The target was a DUF6916 domain-containing protein from Burkholderiaceae, and the sequence used here may be just one domain of it. Its binding site ran from a short stretch of helix across neighbouring strands and loops. The binder was a nanobody (VHH), which met this surface with its three variable loops, CDR1, CDR2 and CDR3.

Target sequence: MLSIPTHAELLEAIGQRFAFGTADGQTVDTVLVHAPSGIPMNERFVCYSATFELPAGVHLPQAVYRIGSPSGRAWDLLATPTRPTDDGRATLTVVVHSHADELANAAGSRNIT

Starting nanobody: EVQLVESGGRLVRTGGSLRLSCAASGFTFSEYVMGWFRQAPGKEREVVAAIGPGGGATTHASFVKGRFTISRDNAKNTVYLQMNSLKPEDTAVYYCAAAERWYRLRVEGYSYWGQGTQVTVSS

Backbone model:
Amino acid sequence: MLSIPTHAELLEAIGQRFAFGTADGQTVDTVLVHAPSGIPMNERFVCYSATFELPAGVHLPQAVYRIGSPSGRAWDLLATPTRPTDDGRATLTVVVHSHADELANAAGSRNIT
Amino acid sequence: EVQLVESGGRLVRTGGSLRLSCAASGFTFSEYVMGWFRQAPGKEREVVAAIGPGGGATTHASFVKGRFTISRDNAKNTVYLQMNSLKPEDTAVYYCAAAERWYRLRVEGYSYWGQGTQVTVSS
């Protein structure tokens, strides 16, 4: 039931391919390259992000994407273009800033879908 | 203080096997990409293999595919390189390194480096 990925599962998946589904029905393969911790607004919140590298020459705008993980989990998340990689590939970044209670539910979920 | 300490390098015969270890401290090991690199005399340092923080993503250079396997144990803060079917051309100093980001078999993105362990493969 969780609508966001956990930080732990993002860290597990660094280097792996995630599928970004666009509103027009296309799918773009990405690679998760970084998932750093952020600073939450208070102790009831957590903050982390995930940066995805796009294929060479591919660019996508800020939008909500259906993001499918290599383990078969999927989420609808806002992703925003961020700094290109060193080899010039575009990136999209998702920021998660959520109540710890939602993360407790996500942390209890295994990749069972 | 970040430390990466490689061990396990030694002289082995062609066709032999060897397991390298790299013990890490001074950073949150489970959040870092780890890589093994090597440098032979007169050659540039090159990537051997890389492994993501959770251990689920690995990549290996084409010259070692099928012979070497990178792995990690986050409970022990250690990354390993299992080296099988060794050849004389595998003779090099092997380095462990750490990065925050996934760098597609590239040296430039690794921030922390060990001092290296010598592997020598004899005929």

All structures and binding effects described here were computed, and none were measured. Residues are numbered sequentially along each chain, not by an antibody scheme.

In the starting model, the binder's Glu31 lay against target Leu11, its Pro53 against target Ile14, and its Ala57 against target Gly15 and Gln16. In CDR3, Arg101 hydrogen-bonded to target His34, Trp102 paired its backbone with that of target Val33, and Arg104 formed a salt bridge with target Glu53. Each step edited the best design so far, called the incumbent.

## Step 1: A99S

With A99S in CDR3, the nanobody was predicted to bind better, and the edit was kept. Neither alanine nor serine made steady contact with the target, so the contacts did not explain the gain. The added hydroxyl may have influenced the loop's shape.

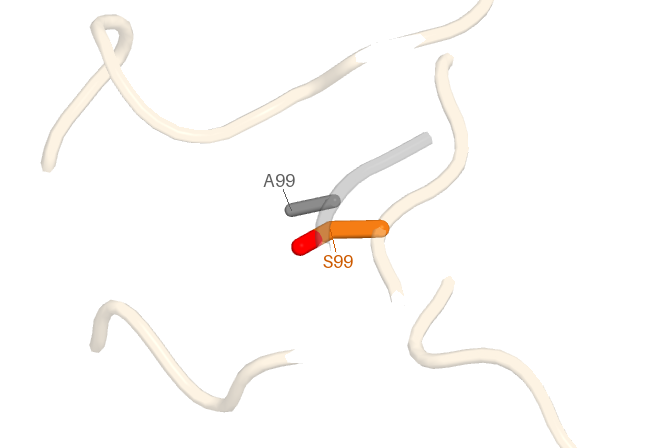
A99S, with the old side chain gray and the new one orange; target residues, blue in these close-ups, are too distant to appear here. In every panel, a dashed line is a polar contact in that particular model; the text follows the consensus of the predictions, so the two can differ.

## Step 2: G54N

Predicted affinity fell with G54N in CDR2, and the incumbent stayed. The glycine had formed a backbone-to-backbone hydrogen bond with target Glu12, whereas asparagine only rested against that residue. Glycine allows backbone shapes that other residues find costly, which may have suited this close approach.

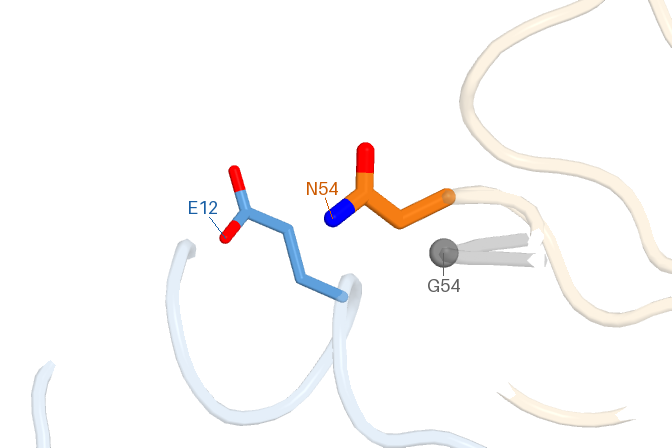
G54N beside target Glu12.

## Step 3: R101Y

The CDR3 edit R101Y was predicted to bind worse and was dropped. Tyrosine lay against target His34 and hydrogen-bonded to it, just as arginine had. Those contacts left the loss unexplained, although arginine's charge or flexibility may have mattered.

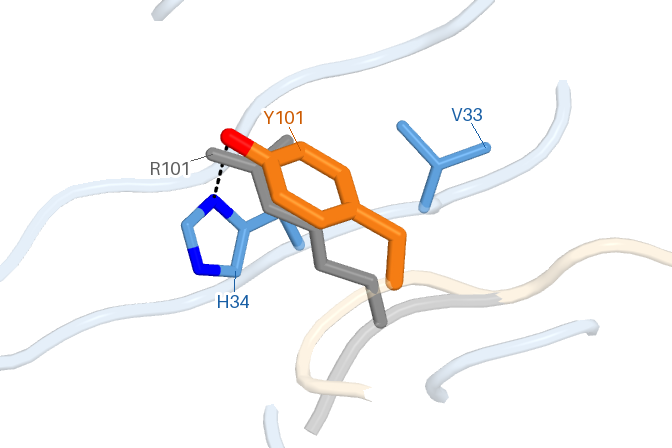
R101Y with target Val33 and His34.

## Step 4: E31I and P53L

Pairing E31I in CDR1 with P53L in CDR2 sent predicted affinity down sharply. The original residues had rested on target Leu11 and Ile14, respectively, but the edited nanobody could not be placed reliably. Offering hydrophobic side chains to hydrophobic partners was not enough, and neither edit could be blamed alone.

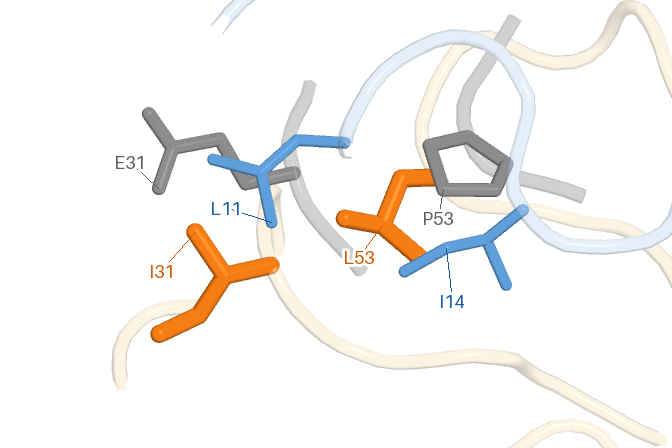
E31I and P53L with target Leu11 and Ile14.

## Step 5: G56K

G56K in CDR2 raised predicted affinity and joined A99S in the incumbent. Glycine had only grazed target Gln16, while lysine brushed both Gln16 and Glu12 on the target. A positive charge near that acidic glutamate may have helped, though no steady salt bridge appeared.

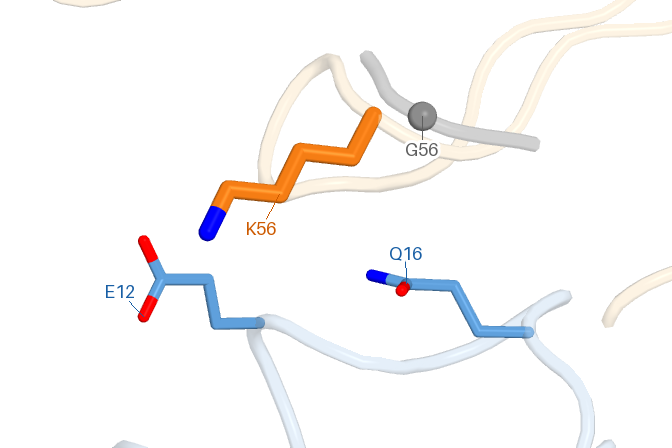
G56K with target Glu12 and Gln16.

## Step 6: Y103H and E108R

The design carrying Y103H and E108R, both in CDR3, was predicted to bind better, so both edits were carried forward. Neither position touched the target steadily before or after. A change in loop shape or a more positive overall charge could have contributed, but the two edits' effects could not be separated.

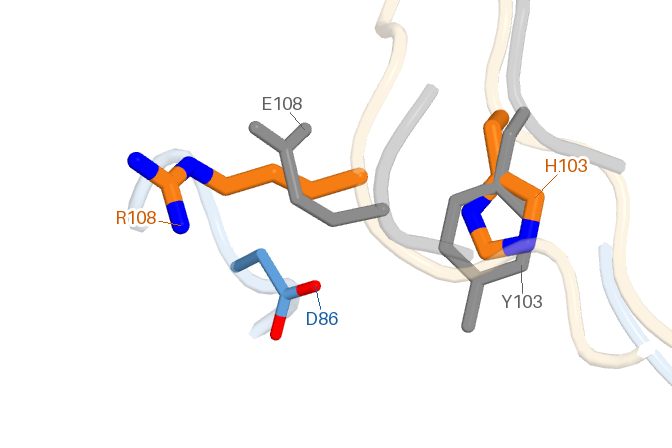
Y103H and E108R with target Asp86.

## Step 7: A57H and R101N

Predicted affinity fell steeply when A57H in CDR2 was combined with R101N in CDR3. Histidine sat against target Gly15 and Gln16, as alanine had, while asparagine stayed against target His34 but lost arginine's hydrogen bond. Crowding at the first position or the missing bond at the second could have been responsible.

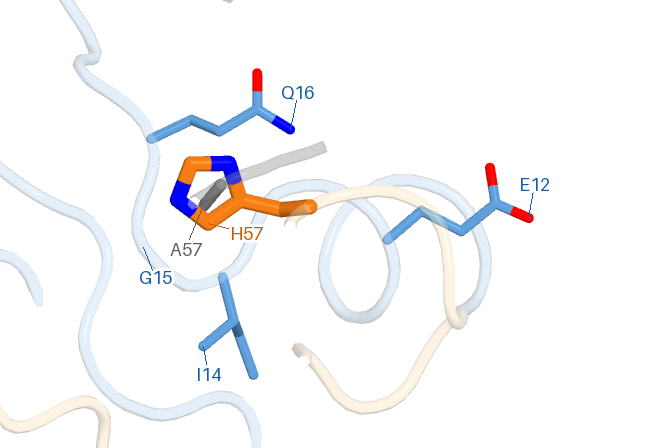
A57H with target Glu12, Ile14, Gly15 and Gln16.

## Step 8: R104G

R104G in CDR3 left predicted affinity about the same, and the incumbent kept its arginine. That side chain had formed a salt bridge with target Glu53 but also lay near the positive charge of target Arg89. Glycine made no steady contact, so it may have removed an attraction and a repulsion that roughly cancelled.

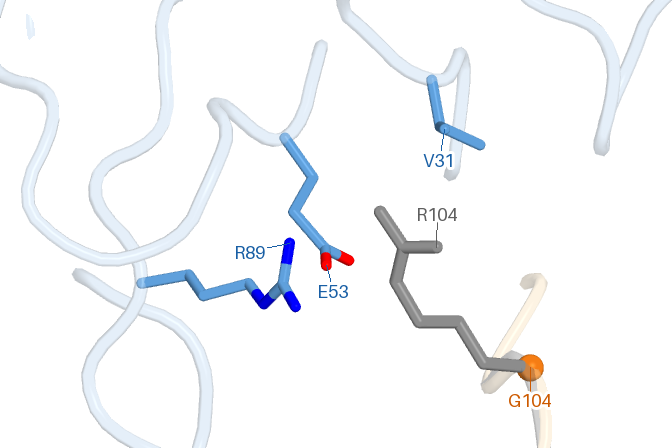
R104G with target Val31, Glu53 and Arg89.

## Step 9: V33Y

With V33Y in CDR1, the nanobody was predicted to bind far worse. The binder's valine had only lightly touched target Ile14, and tyrosine left the complex without a dependable arrangement. The large ring probably needed more room than this position offered.

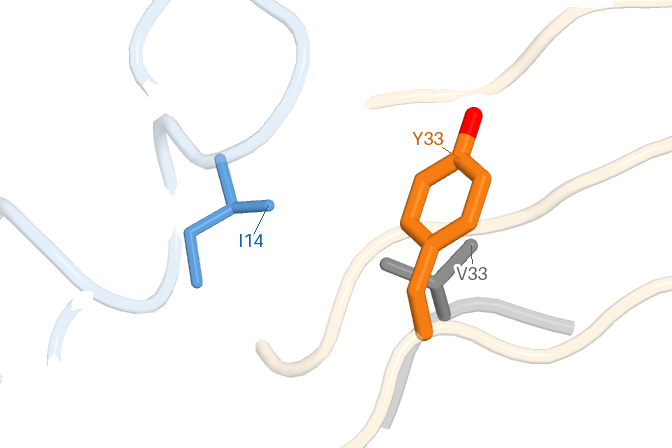
The binder's V33Y edit beside target Ile14.

## Step 10: G54H and E100N

Together, G54H in CDR2 and E100N in CDR3 lowered predicted affinity. Histidine leaned on target Glu12, which glycine only skimmed in this incumbent, and the binder's Lys56 also settled against it. Asparagine still touched target His34 but lacked the hydrogen bond that glutamate had made. Either that loss or the replacement of glycine, already unfavorable in step 2, could have accounted for the fall.

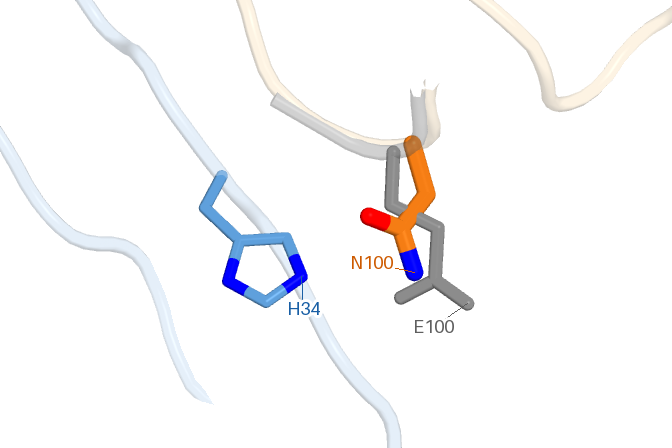
E100N beside target His34.

## Step 11: G52K and R106L

A large drop in predicted affinity followed G52K in CDR2 and R106L in CDR3. Where glycine had scarcely reached target Ile14, lysine pressed against it and hydrogen-bonded to its backbone. Leucine lost arginine's salt bridge to target Asp87 and found no steady partner.

The nanobody also shifted. Its Glu31 gained a hydrogen bond to target Ser37, its Trp102 met target Ile14, and its Arg104 formed a salt bridge with target Asp87, while its Ala57 left target Gly15. The new contacts apparently did not make up for what was disturbed.

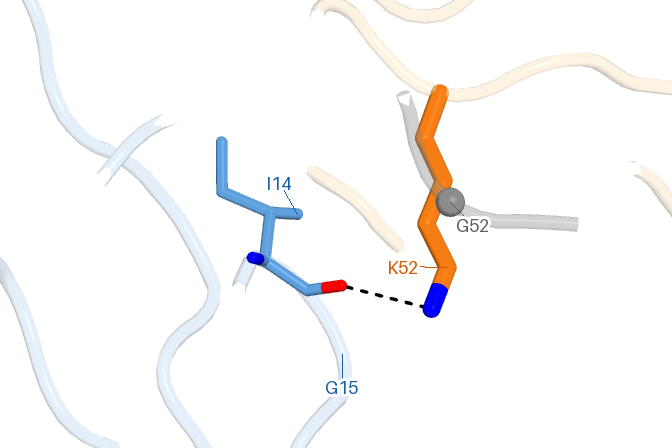
G52K with target Ile14 and Gly15.

## Step 12: P53W

The CDR2 variant P53W was predicted to bind much worse. Proline had rested on target Ile14, but with tryptophan no trustworthy binding orientation emerged. As with the leucine in step 4, a larger residue may have spoiled a fit that relied on proline's compact, rigid ring.

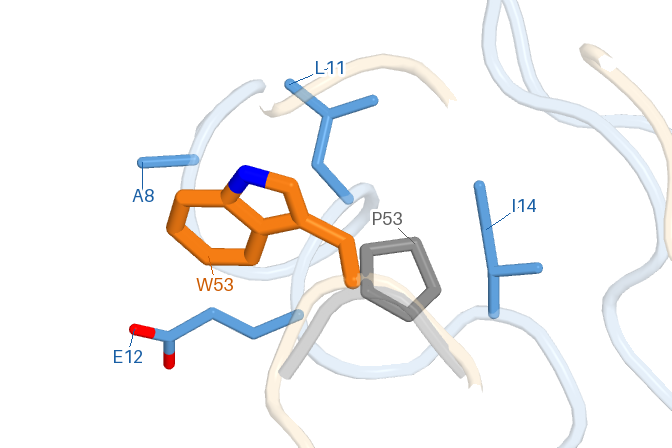
P53W with target Ala8, Leu11, Glu12 and Ile14.

## Step 13: G52A

G52A added just a methyl group to CDR2, and predicted affinity fell sharply. Alanine made fuller contact with target Ile14 than glycine had, as lysine did in step 11. Both results suggested that this position needed glycine's small size or backbone freedom more than extra contact.

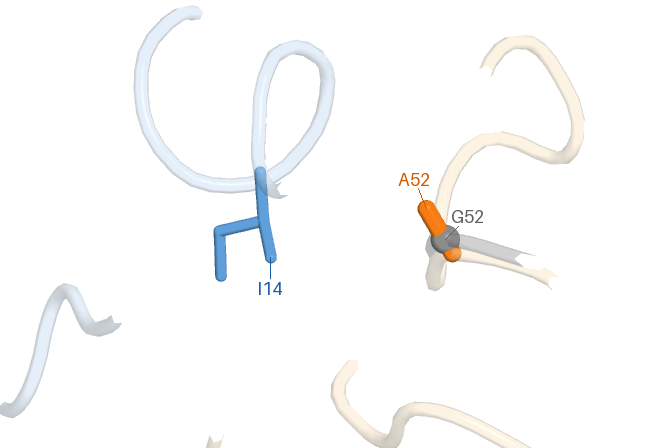
G52A beside target Ile14.

## Step 14: A57Q

With A57Q in CDR2, the design was predicted to bind far worse. Glutamine kept alanine's contacts with target Gly15 and Gln16, and the binder's Lys56 came to rest on target Glu12. No lost contact explained the result, but together with the histidine in step 7, it hinted at limited room here.

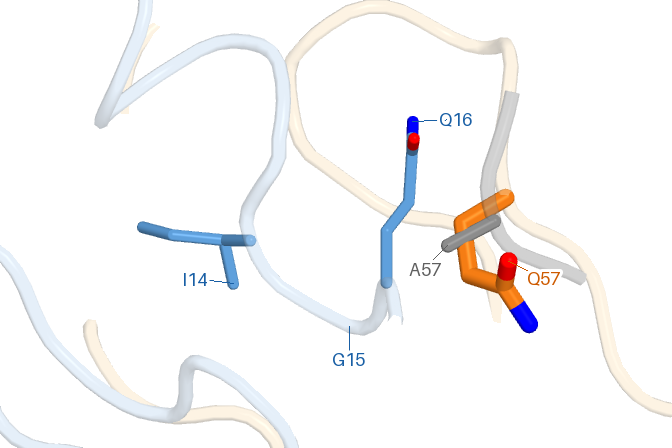
A57Q with target Ile14, Gly15 and Gln16.

## Step 15: K56S and H103S

Combining K56S in CDR2 with H103S in CDR3 greatly reduced predicted affinity. The binder's Ser56 hydrogen-bonded to target Gln16, replacing lysine's glancing contacts with target Glu12 and Gln16, while position 103 still had no steady partner. Losing the positive charge may have cost more than the bond gained, though an effect on CDR3's shape was also possible.

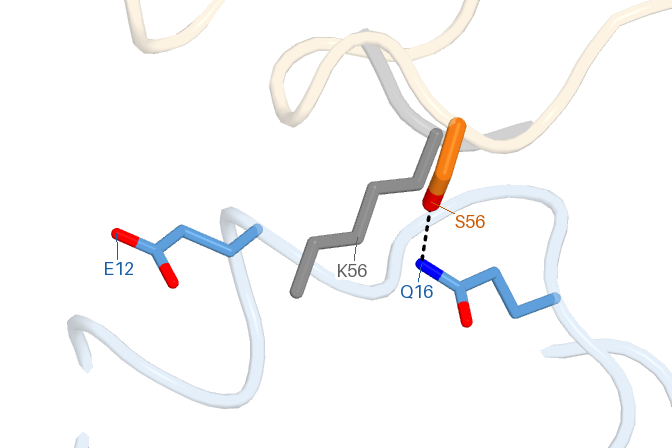
K56S with target Glu12 and Gln16.

## Step 16: G54R and R104W

The nanobody with G54R in CDR2 and R104W in CDR3 was predicted to bind much worse. Glycine had grazed target Glu12 and arginine had paired with target Glu53, but the new complex was too uncertain for its contacts to be read. Both edits added bulk, and either might have disrupted the fit.

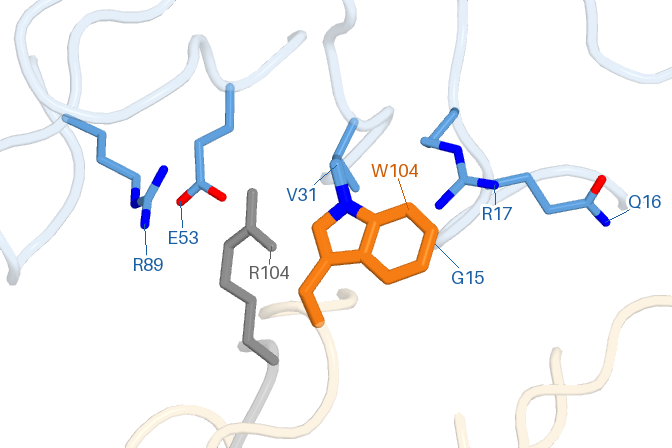
R104W with target residues including Val31, Glu53 and Arg89.

## Step 17: W102Y

Predicted affinity fell a long way with W102Y in CDR3. Tyrosine preserved the contacts with target Gly15 and Val33, including the backbone hydrogen bond to the latter, and also reached target Val31. The contacts alone did not explain the loss; tryptophan's broader, less polar ring system may have covered this patch better.

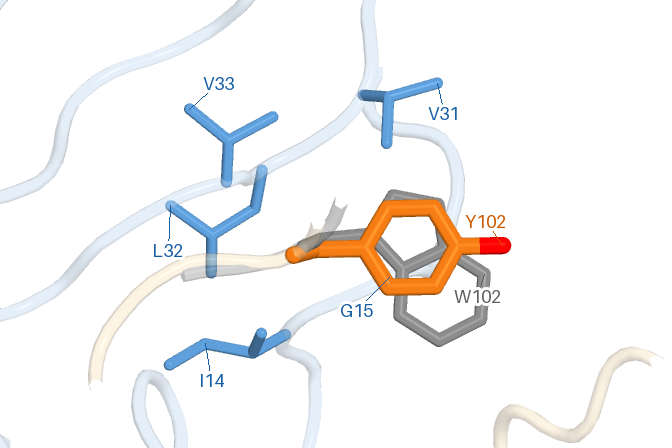
W102Y with target Ile14, Gly15, Val31, Leu32 and Val33.

## Step 18: R104L

R104L in CDR3 was predicted to bind far worse, leaving the incumbent in place. Leucine lost the salt bridge to target Glu53 and made no steady contact. Glycine had lost the same bridge without a clear penalty, so the cause may have been leucine itself, a branched hydrophobic group in charged surroundings.

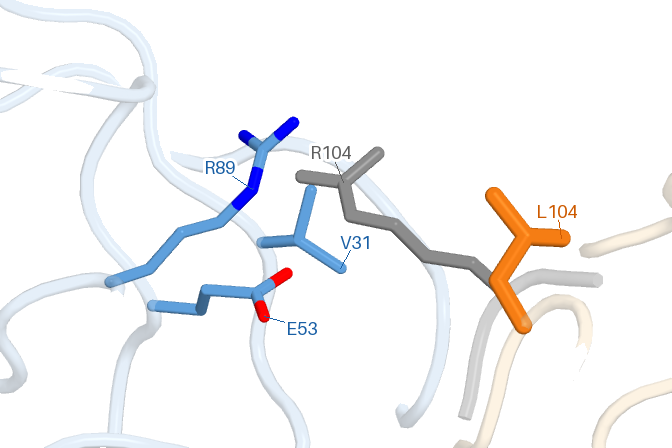
R104L with target Val31, Glu53 and Arg89.

## The resulting design

The best design was the incumbent from step 6, carrying A99S, G56K, Y103H and E108R. It was predicted to bind far better than the starting nanobody, with moderate confidence in the modelled interface.

Final nanobody: EVQLVESGGRLVRTGGSLRLSCAASGFTFSEYVMGWFRQAPGKEREVVAAIGPGGKATTHASFVKGRFTISRDNAKNTVYLQMNSLKPEDTAVYYCAASERWHRLRVRGYSYWGQGTQVTVSS

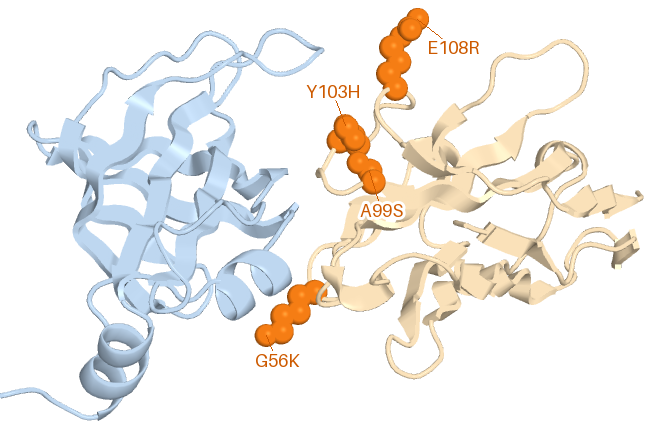
The whole final complex, with the target pale blue, the binder pale orange and the side chains that differ from the start as orange spheres.

## What this target wants

The predictions favored a compact CDR2 against the target's Glu12 to Gln16 stretch: glycine at binder positions 52 and 54, proline at 53 on target Ile14, and alanine at 57 on target Gly15 and Gln16. Position 56 was the exception, where a positively charged lysine did better than glycine. In CDR1, the favored design kept Glu31 on target Leu11 and a modest-sized valine at position 33.

In CDR3, the predictions favored tryptophan at 102, lying over target Gly15 and Val33. The binder's Glu100 and Arg101 supplied hydrogen bonds to target His34, and its Arg106 a salt bridge to target Asp87, although positions 100 and 106 were never edited alone. Binder position 104 accepted arginine or glycine.

The predicted gains all came from positions with little or no direct contact. The changes to avoid, by these predictions, were extra bulk at binder positions 33, 52, 53, 54 and 57, tyrosine at 101 or 102, and leucine at 104.